Designing a nanobody against a DUF3892 domain

The surface covered by the binder in this study consists of a short stretch of strand, one side of a helix and the neighbouring loops, near the N terminus of the target chain. It mixes hydrophobic side chains with polar and acidic ones. The target is a DUF3892 domain-containing protein from Eubacteriales, and the sequence used may be just one domain of it.

Target sequence: MVLNMKITAVKKDSNGTITEYKLDNGTVINQEQAIQMAENHQLEGCNVGTARNGKKYIRSNADGDESNNLDQLPTF

Starting nanobody (VHH): QVQLVETGGGLVQAGGSLRLSCAASGRISSDYTMAWFRQAPGTEREFVALILEKDATIYADSVKGRFVISRDNDKNMAYLQMNSLKSEDTAIYYCGAALDFSRVNLTRRDAYDYWGQGTQVTVSS

Predicted complex (target, then binder):
Amino acid sequence: MVLNMKITAVKKDSNGTITEYKLDNGTVINQEQAIQMAENHQLEGCNVGTARNGKKYIRSNADGDESNNLDQLPTF
Amino acid sequence: QVQLVETGGGLVQAGGSLRLSCAASGRISSDYTMAWFRQAPGTEREFVALILEKDATIYADSVKGRFVISRDNDKNMAYLQMNSLKSEDTAIYYCGAALDFSRVNLTRRDAYDYWGQGTQVTVSS
């Protein structure tokens, strides 16, 4: 059985943009690594969106589980 | 305390395959991160692949789709299956382990607590 990792905190730059993600085991990953993990279905409650310019980003699933909501996570 | 020993390097023709092994001394929990890095002459040691708790994996873009990292915790082994090898894959390959997950970005060399001595991979055209 493969268990998914969960994002538990985010790091933001001075503009409020998320630059890094902390996983439930304490591991810190950047945006590209998070996208790779989400595309491989290795992140709980998240998926990959594509902006109109083709740029990929991480977003919360629309499942109503607020524990997976990136906007509600603590910062580190 | 963990000691790591890499094996499986060698000379291979472009397009070929090699499987690297990393044997760990001592007990390694499935909660640690194992990684492969590589270093060509005159370059910095660069990230290749890592495997996290729950066997989640992250790869460098240059090896995605060609290399597969895995581990067998019962045998205290980590592996790197390298397929479709190119001349630019020529390097010394190092196995690393991080036992403290509160560290920074795990694609950085300084995130790893233990390193092996390396194994040479040479890809001839």
């Amino acid at each position: 059985m493969v268990l998914n990792m969960k994002i538990t905190a985010v790091k933001k730059d001075s503009n409020g943009t998320i630059t890094e993600y902390k996983l439930d085991n304490g591991t810190v990953i950047n945006q590209e690594q998070a996208i790779q993990m989400a595309e491989n279905h290795q992140l709980e409650g998240c998926n990959v969106g594509t902006a109109r310019n083709g740029k990929k980003y991480i977003r919360s699933n629309a499942d109503g589980d607020e524990s997976n909501n990136l906007d509600q996570l603590p910062t580190f | 305390q963990v000691q790591l020993v890499e094996t499986g390097g060698g000379l291979v023709q472009a397009g070929g395959s090699l499987r690297l092994s990393c044997a760990a001394s001592g007990r390694i929990s499935s909660d640690y991160t194992m990684a492969w890095f590589r270093q060509a002459p005159g370059t910095e040691r660069e990230f290749v692949a890592l495997i996290l708790e729950k066997d989640a994996t992250i790869y460098a873009d240059s090896v995605k789709g060609r290399f597969v990292i895995s581990r067998d915790n019962d045998k205290n082994m980590a592996y790197l299956q390298m397929n479709s090898l190119k001349s630019e894959d020529t390097a010394i390959y190092y196995c690393g382990a991080a036992l403290d997950f509160s560290r920074v970005n795990l694609t950085r060399r300084d995130a790893y607590d233990y390193w092996g001595q390396g194994t040479q991979v040479t890809v001839s055209s």

Every structure and outcome here reflects a computed prediction of the interface, and none comes from an experiment. Residues are numbered sequentially along each chain, not by an antibody scheme. Each design was built on the best one so far, the current lead, and compared with it. The first lead was the starting nanobody, which could not be placed reliably on the target.

The first design, E53S/N105D, was computed to be about neutral. It removed a negative charge from the binder's CDR2 loop and added one to CDR3. Neither version had a dependable position on the target, so there were no contacts to compare, and the starting sequence stayed.

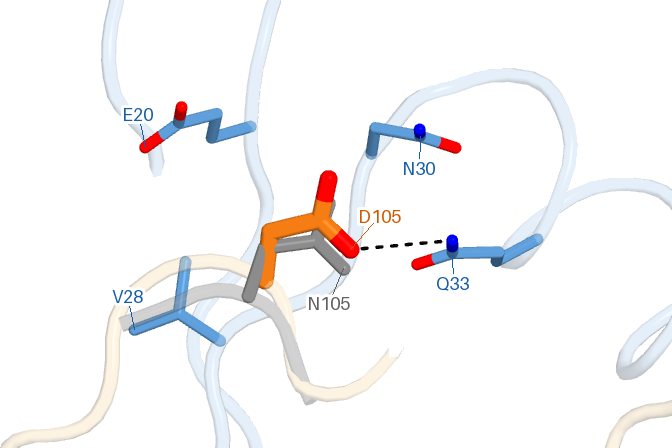
N105D is shown with target Glu20, Val28, Asn30 and Gln33, with the old side chain gray, the new one orange and target residues blue. The close-ups each come from a single predicted structure, whose polar contacts are dashed; the text counts only contacts that most of the models share.

I58M/Y59F was expected to be a weaker binder. In CDR2, a branched side chain became a flexible methionine, and the tyrosine beside it lost its hydroxyl. With the placement still uncertain, no contact could explain the decline.

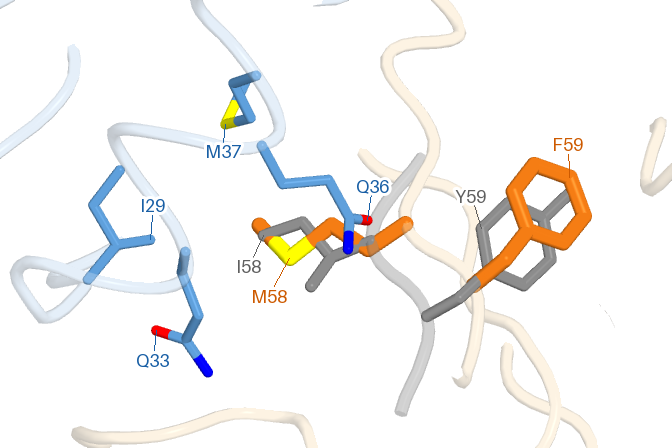
I58M/Y59F is shown with target Ile29, Gln33, Gln36 and Met37.

The pair K54P/T57L was predicted to destabilize the complex. Proline removed a positive charge and restricted the CDR2 backbone, while leucine replaced a small polar side chain. Either might have disturbed the loop, but there was no trustworthy pose in which to check.

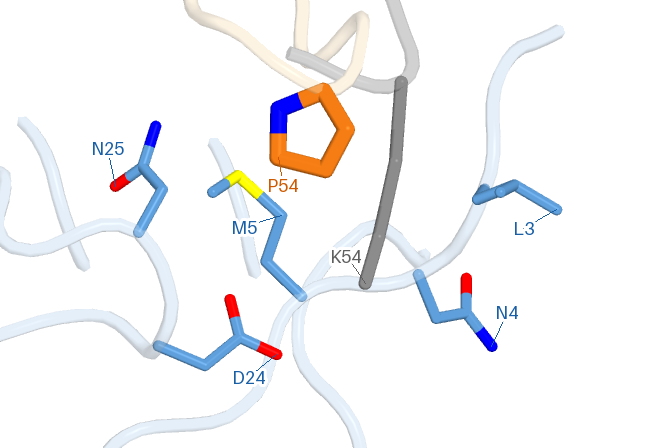
K54P appears with target Leu3, Asn4, Met5, Asp24 and Asn25.

Combining E53S/I58T/Y59H was computed to be unfavorable. Besides removing a charge, it made binder positions 58 and 59 more polar. The loss of hydrophobic surface may have mattered, although neither design settled into a clear pose.

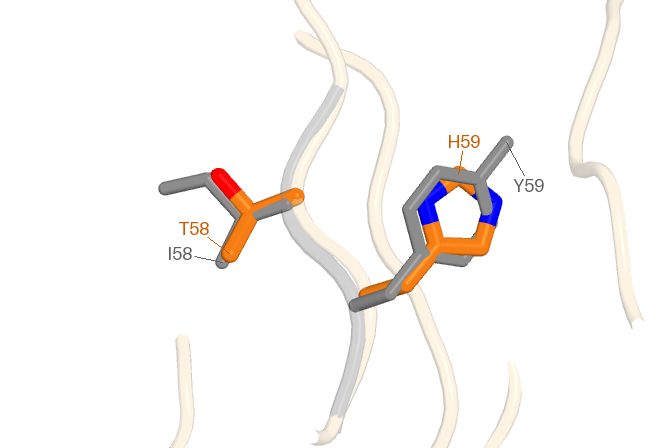
I58T/Y59H is shown with the old binder laid onto the new pose and no target residue near enough to draw.

With D55T/N105S/L106Y, the nanobody was expected to be a weaker binder. CDR2 lost an acid, and CDR3 received a smaller polar residue and a bulky aromatic ring. The binding mode remained unresolved, leaving the cause unknown and the starting sequence still in the lead.

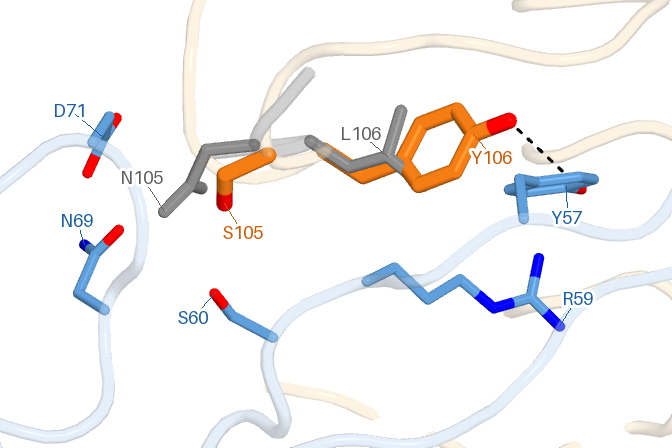
N105S/L106Y is shown near target Tyr57, Arg59, Ser60, Asn69 and Asp71, with the old binder laid onto the new pose.

E53S/K54R was predicted to stabilize the complex and became the current lead. A definite pose now emerged. Binder Arg54 lay against target Leu3 and Met5, hydrogen-bonded to the backbone of Asn4 and formed a salt bridge with Asp24, while binder Ser53 grazed target Met5 and Asn25. Arginine suits such a mixed patch because its carbon chain can pack while its charged tip donates hydrogen bonds in several directions. These contacts point to Arg54 as the main contributor, but neither change was tested alone.

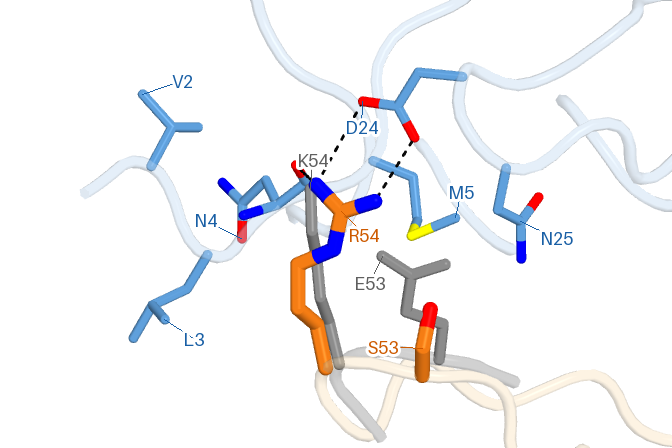
E53S/K54R is shown with target Val2 through Met5, Asp24 and Asn25.

On this new lead, I58V/S102F was computed to be unfavorable. Binder Ile58 had rested on Gln33 and Met37 of the target helix, and binder Ser102 had just reached target Gly26. The variant had no reliable pose. Valine may have been too short for the helix contact, or phenylalanine too large for its place.

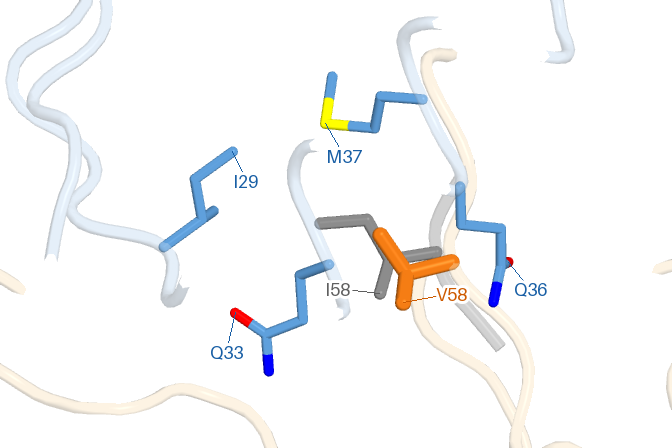
I58V appears with target Ile29, Gln33, Gln36 and Met37.

L52I/R54P was expected to give a weaker binder. Binder Leu52 had lightly touched target Met5, Leu23, Thr27 and Met37, and after the changes the placement became uncertain. Proline cannot reproduce the arginine's salt bridge to target Asp24 or its hydrogen bond to Asn4, a plausible cause, though the altered branching at position 52 could have contributed.

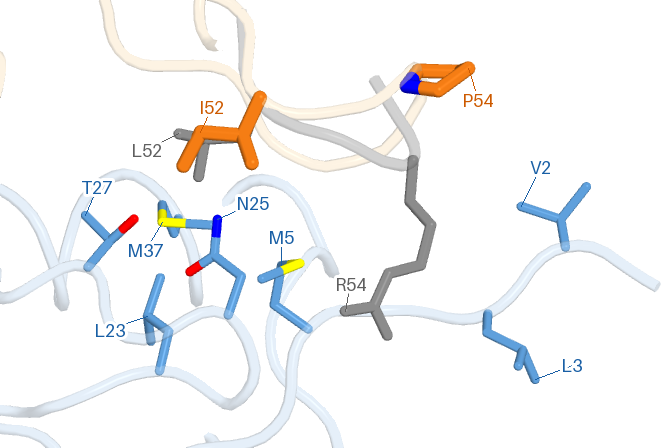
L52I/R54P is shown with target residues including Leu3, Met5, Leu23, Thr27 and Met37.

The changes I58T/F101N/N105V were predicted to destabilize the complex. In the lead, binder Phe101 had skimmed target Asn25 through Thr27, and binder Asn105 had brushed target Val28 and Gln33. No clear pose survived. Of the three residues replaced, Ile58 had the firmest contact, so putting a polar threonine against the helix was a reasonable suspect.

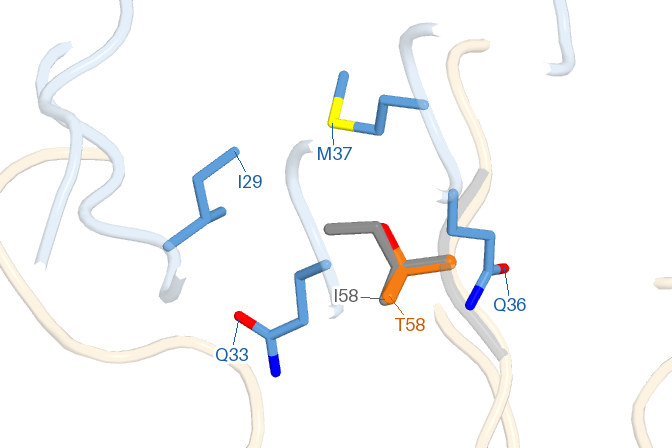
I58T is shown with target Ile29, Gln33, Gln36 and Met37, the variant laid onto the earlier pose.

S53E/R54Y/A56V was computed to be strongly unfavorable. It removed the arginine, enlarged binder Ala56 where it had packed against target Gln42, and left the nanobody without a settled position. Restoring Glu53 while losing Arg54 also made the loop more negative, which probably suited the region around target Asp24 poorly.

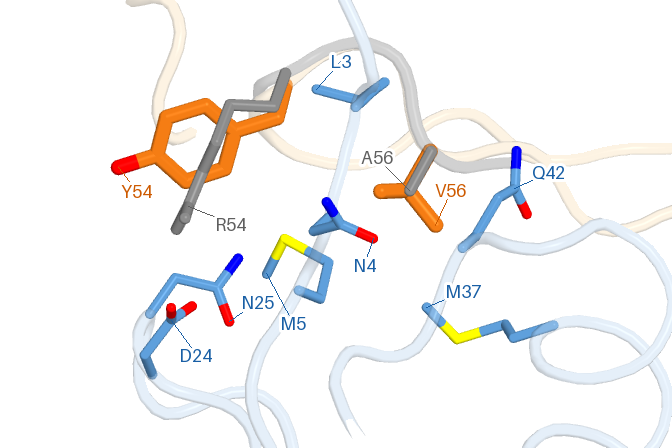
R54Y/A56V appears with target residues including Leu3, Met5, Asp24, Met37 and Gln42.

The design carrying L52M/T107D was expected to be a much stronger binder, and both changes were carried forward. Where leucine had made only glancing contacts, binder Met52 packed against target Thr27 and Met37, and the neighbouring Ser53 settled onto target Met5. Binder Asp107 hydrogen-bonded to target Gln33, as threonine had. The long, flexible methionine may have fitted the surface better, and a carboxylate may have been a better acceptor for the glutamine amide. Their shares in the gain could not be separated.

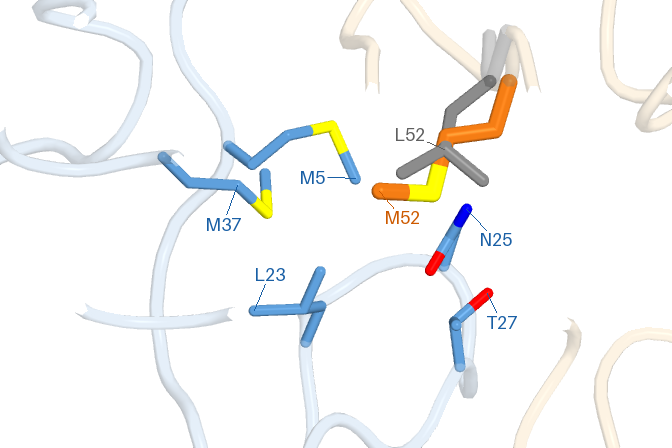
L52M is shown with target Met5, Leu23, Asn25, Thr27 and Met37.

I28T/M34L was predicted to leave the stability of the complex essentially unchanged, and it was not kept. Both positions belong to the binder's CDR1, and neither made a persistent target contact before or after, which fits the neutral result.

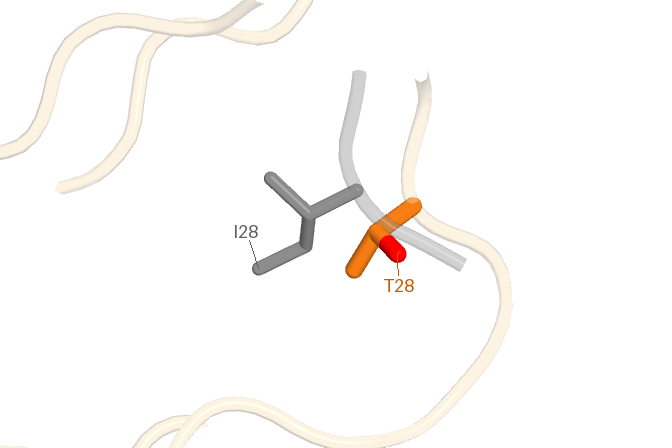
I28T is shown with no target residue close enough to draw.

F101L/D107Q was computed to be unfavorable. Binder Leu101 packed against target Asn25 just as phenylalanine had, but Gln107 only brushed target Gln33, without the aspartate's hydrogen bond. Binder Ser53 also lost its packing on target Met5. The cost may therefore have come from both the missing bond and a looser fit of CDR2.

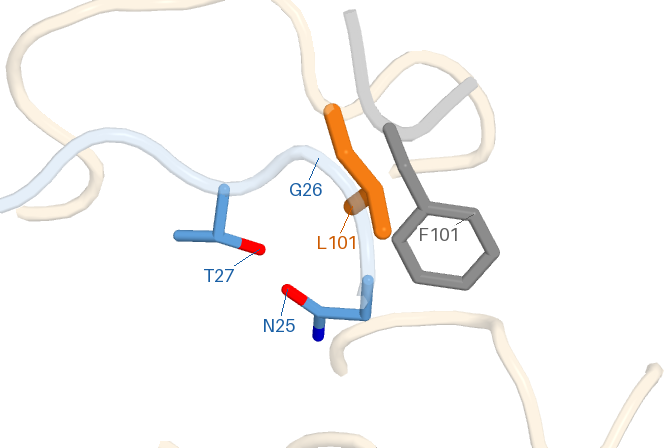
F101L appears with target Asn25, Gly26 and Thr27.

Together, A98L/F101K/L106I were predicted to stabilize the complex, and this design became the current lead. Binder position 98 had no lasting target contact either way, Lys101 gave up the packing on target Asn25, and Ile106 sat on target Thr27 as leucine had. The new contacts arose elsewhere: binder Arg103 packed against target Gly26 and Thr27 and made a backbone-to-backbone hydrogen bond with Val28. The changes may have reshaped CDR3 to lie along the target strand, though none could be credited individually.

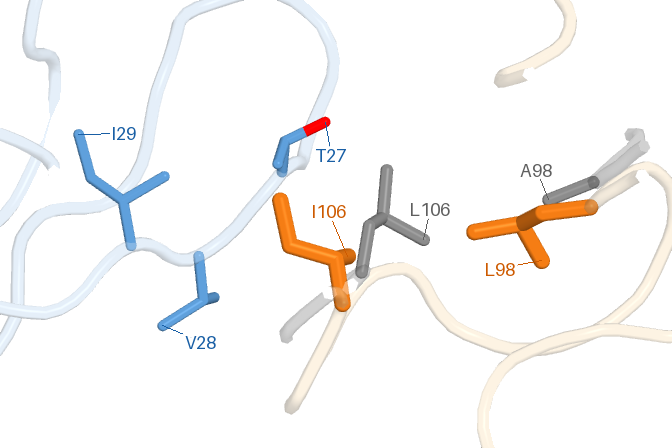
L106I and A98L are shown with target Thr27, Val28 and Ile29.

S53T/R54I/D55P was expected to make a much weaker binder. Binder Ser53 had packed against target Met5 and Asn25 and hydrogen-bonded to the latter, whereas Thr53 held no steady contact. Ile54 packed only on target Val2, in place of the arginine's whole network. Pro55, like the aspartate before it, scarcely reached target Gln42. The losses at binder positions 53 and 54 were the likeliest explanation.

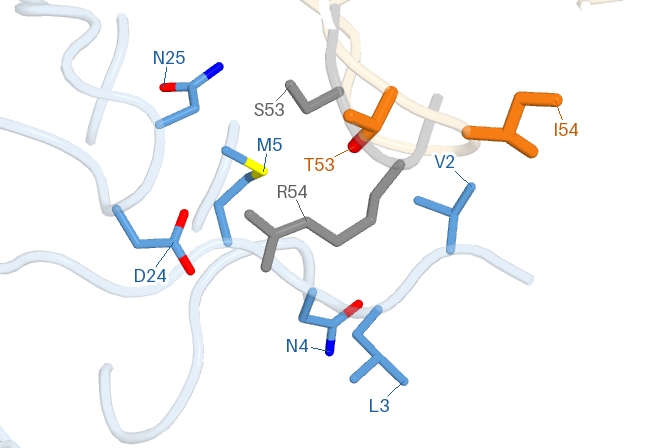
S53T/R54I is shown with target Val2 through Met5, Asp24 and Asn25.

T57L/I58K/D107N was predicted to destabilize the complex severely. In the lead, the backbone of binder Thr57 had bonded to target Gln42, while Ile58 and Asp107 engaged the target helix. The variant could not be placed with confidence. A charged lysine probably fitted poorly beside target Met37, and asparagine may have been a poorer partner for Gln33.

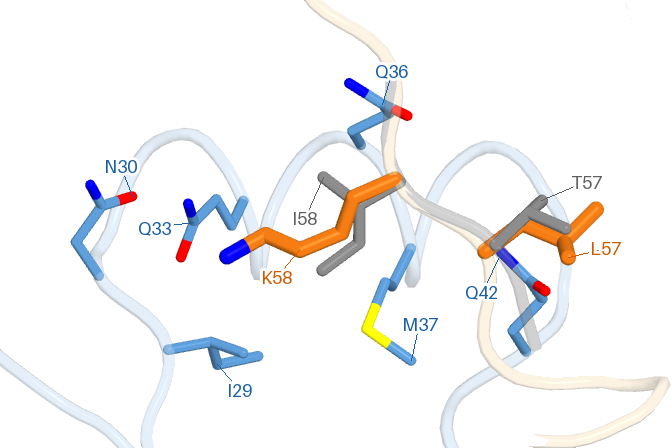
T57L/I58K appears with target residues including Gln33, Gln36, Met37 and Gln42, the variant laid onto the earlier pose.

The combination I58T/D107L was computed to be highly unfavorable. Both original residues had contacted target Gln33, and a dependable pose disappeared with them. Threonine offers less hydrophobic surface than isoleucine, and a leucine side chain cannot hydrogen-bond, so two holds on the helix were probably compromised at once.

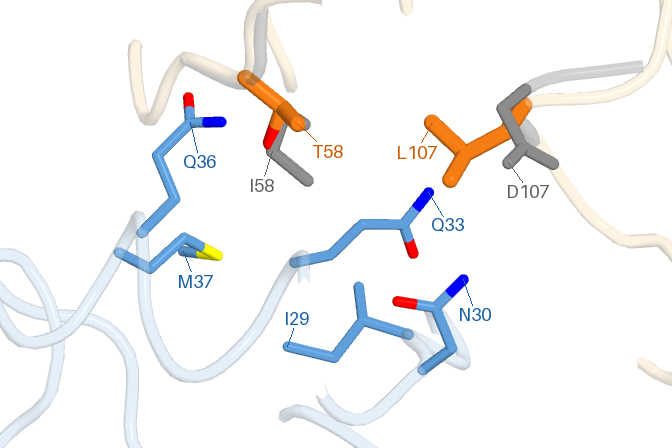
I58T/D107L is shown with target Ile29, Asn30, Gln33, Gln36 and Met37, the variant laid onto the earlier pose.

With R54I/I106F, the nanobody was expected to be a far weaker binder. Its position on the target became uncertain. Isoleucine could not supply the arginine's polar bonds to target Asn4 and Asp24, and phenylalanine may have crowded target Thr27, where binder Ile106 had packed.

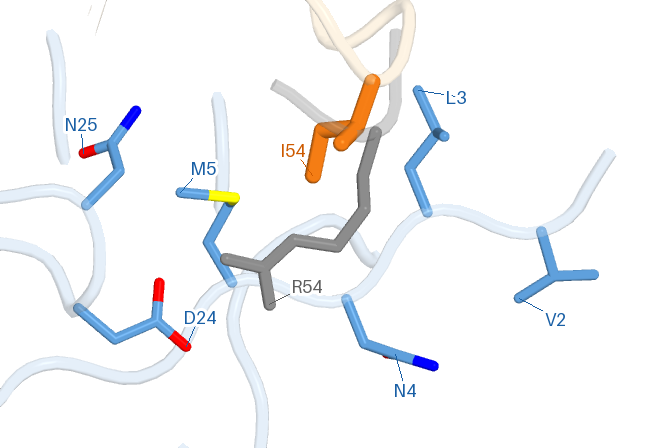
R54I appears with target Val2 through Met5, Asp24 and Asn25.

The best design overall combined E53S/K54R, L52M/T107D and A98L/F101K/L106I. It had a confidently predicted interface and was expected to be a much stronger binder than the starting nanobody.

Final sequence: QVQLVETGGGLVQAGGSLRLSCAASGRISSDYTMAWFRQAPGTEREFVALIMSRDATIYADSVKGRFVISRDNDKNMAYLQMNSLKSEDTAIYYCGALLDKSRVNIDRRDAYDYWGQGTQVTVSS

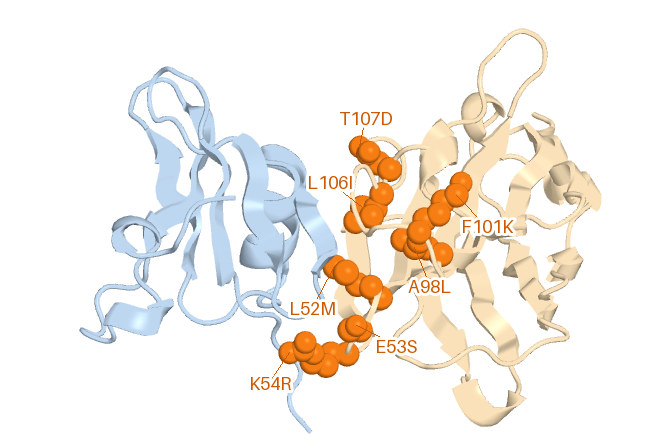
The whole final complex is shown with the target pale blue, the binder pale orange and side chains that differ from the start as orange spheres.

Taken together, the predictions favored an interface carried by CDR2 and CDR3. In CDR2, they favored arginine at 54 to span target Leu3, Asn4, Met5 and Asp24, a small serine at 53 beside target Met5 and Asn25, a flexible methionine at 52 against target Leu23, Thr27 and Met37, and a hydrophobic isoleucine at 58 on the helix. In support, binder Ala56 packed on target Met5, the backbones of binder Thr57 and Tyr59 bonded to target Gln42 and Gln36 respectively, and framework Lys64 rested on target Gln36.

In CDR3, they favored aspartate at 107 as an acceptor for target Gln33, aliphatic side chains at 104 and 106 against target Val28 and Thr27, and a loop shape that let the backbone of binder Arg103 pair with the target strand. Because changes always came in groups, these preferences remain inferences. The clearest things to avoid were replacing Arg54 with proline or a hydrophobic residue, substituting Ile58, and exchanging Asp107 for a neutral side chain, since every design that did so was predicted to bind more weakly.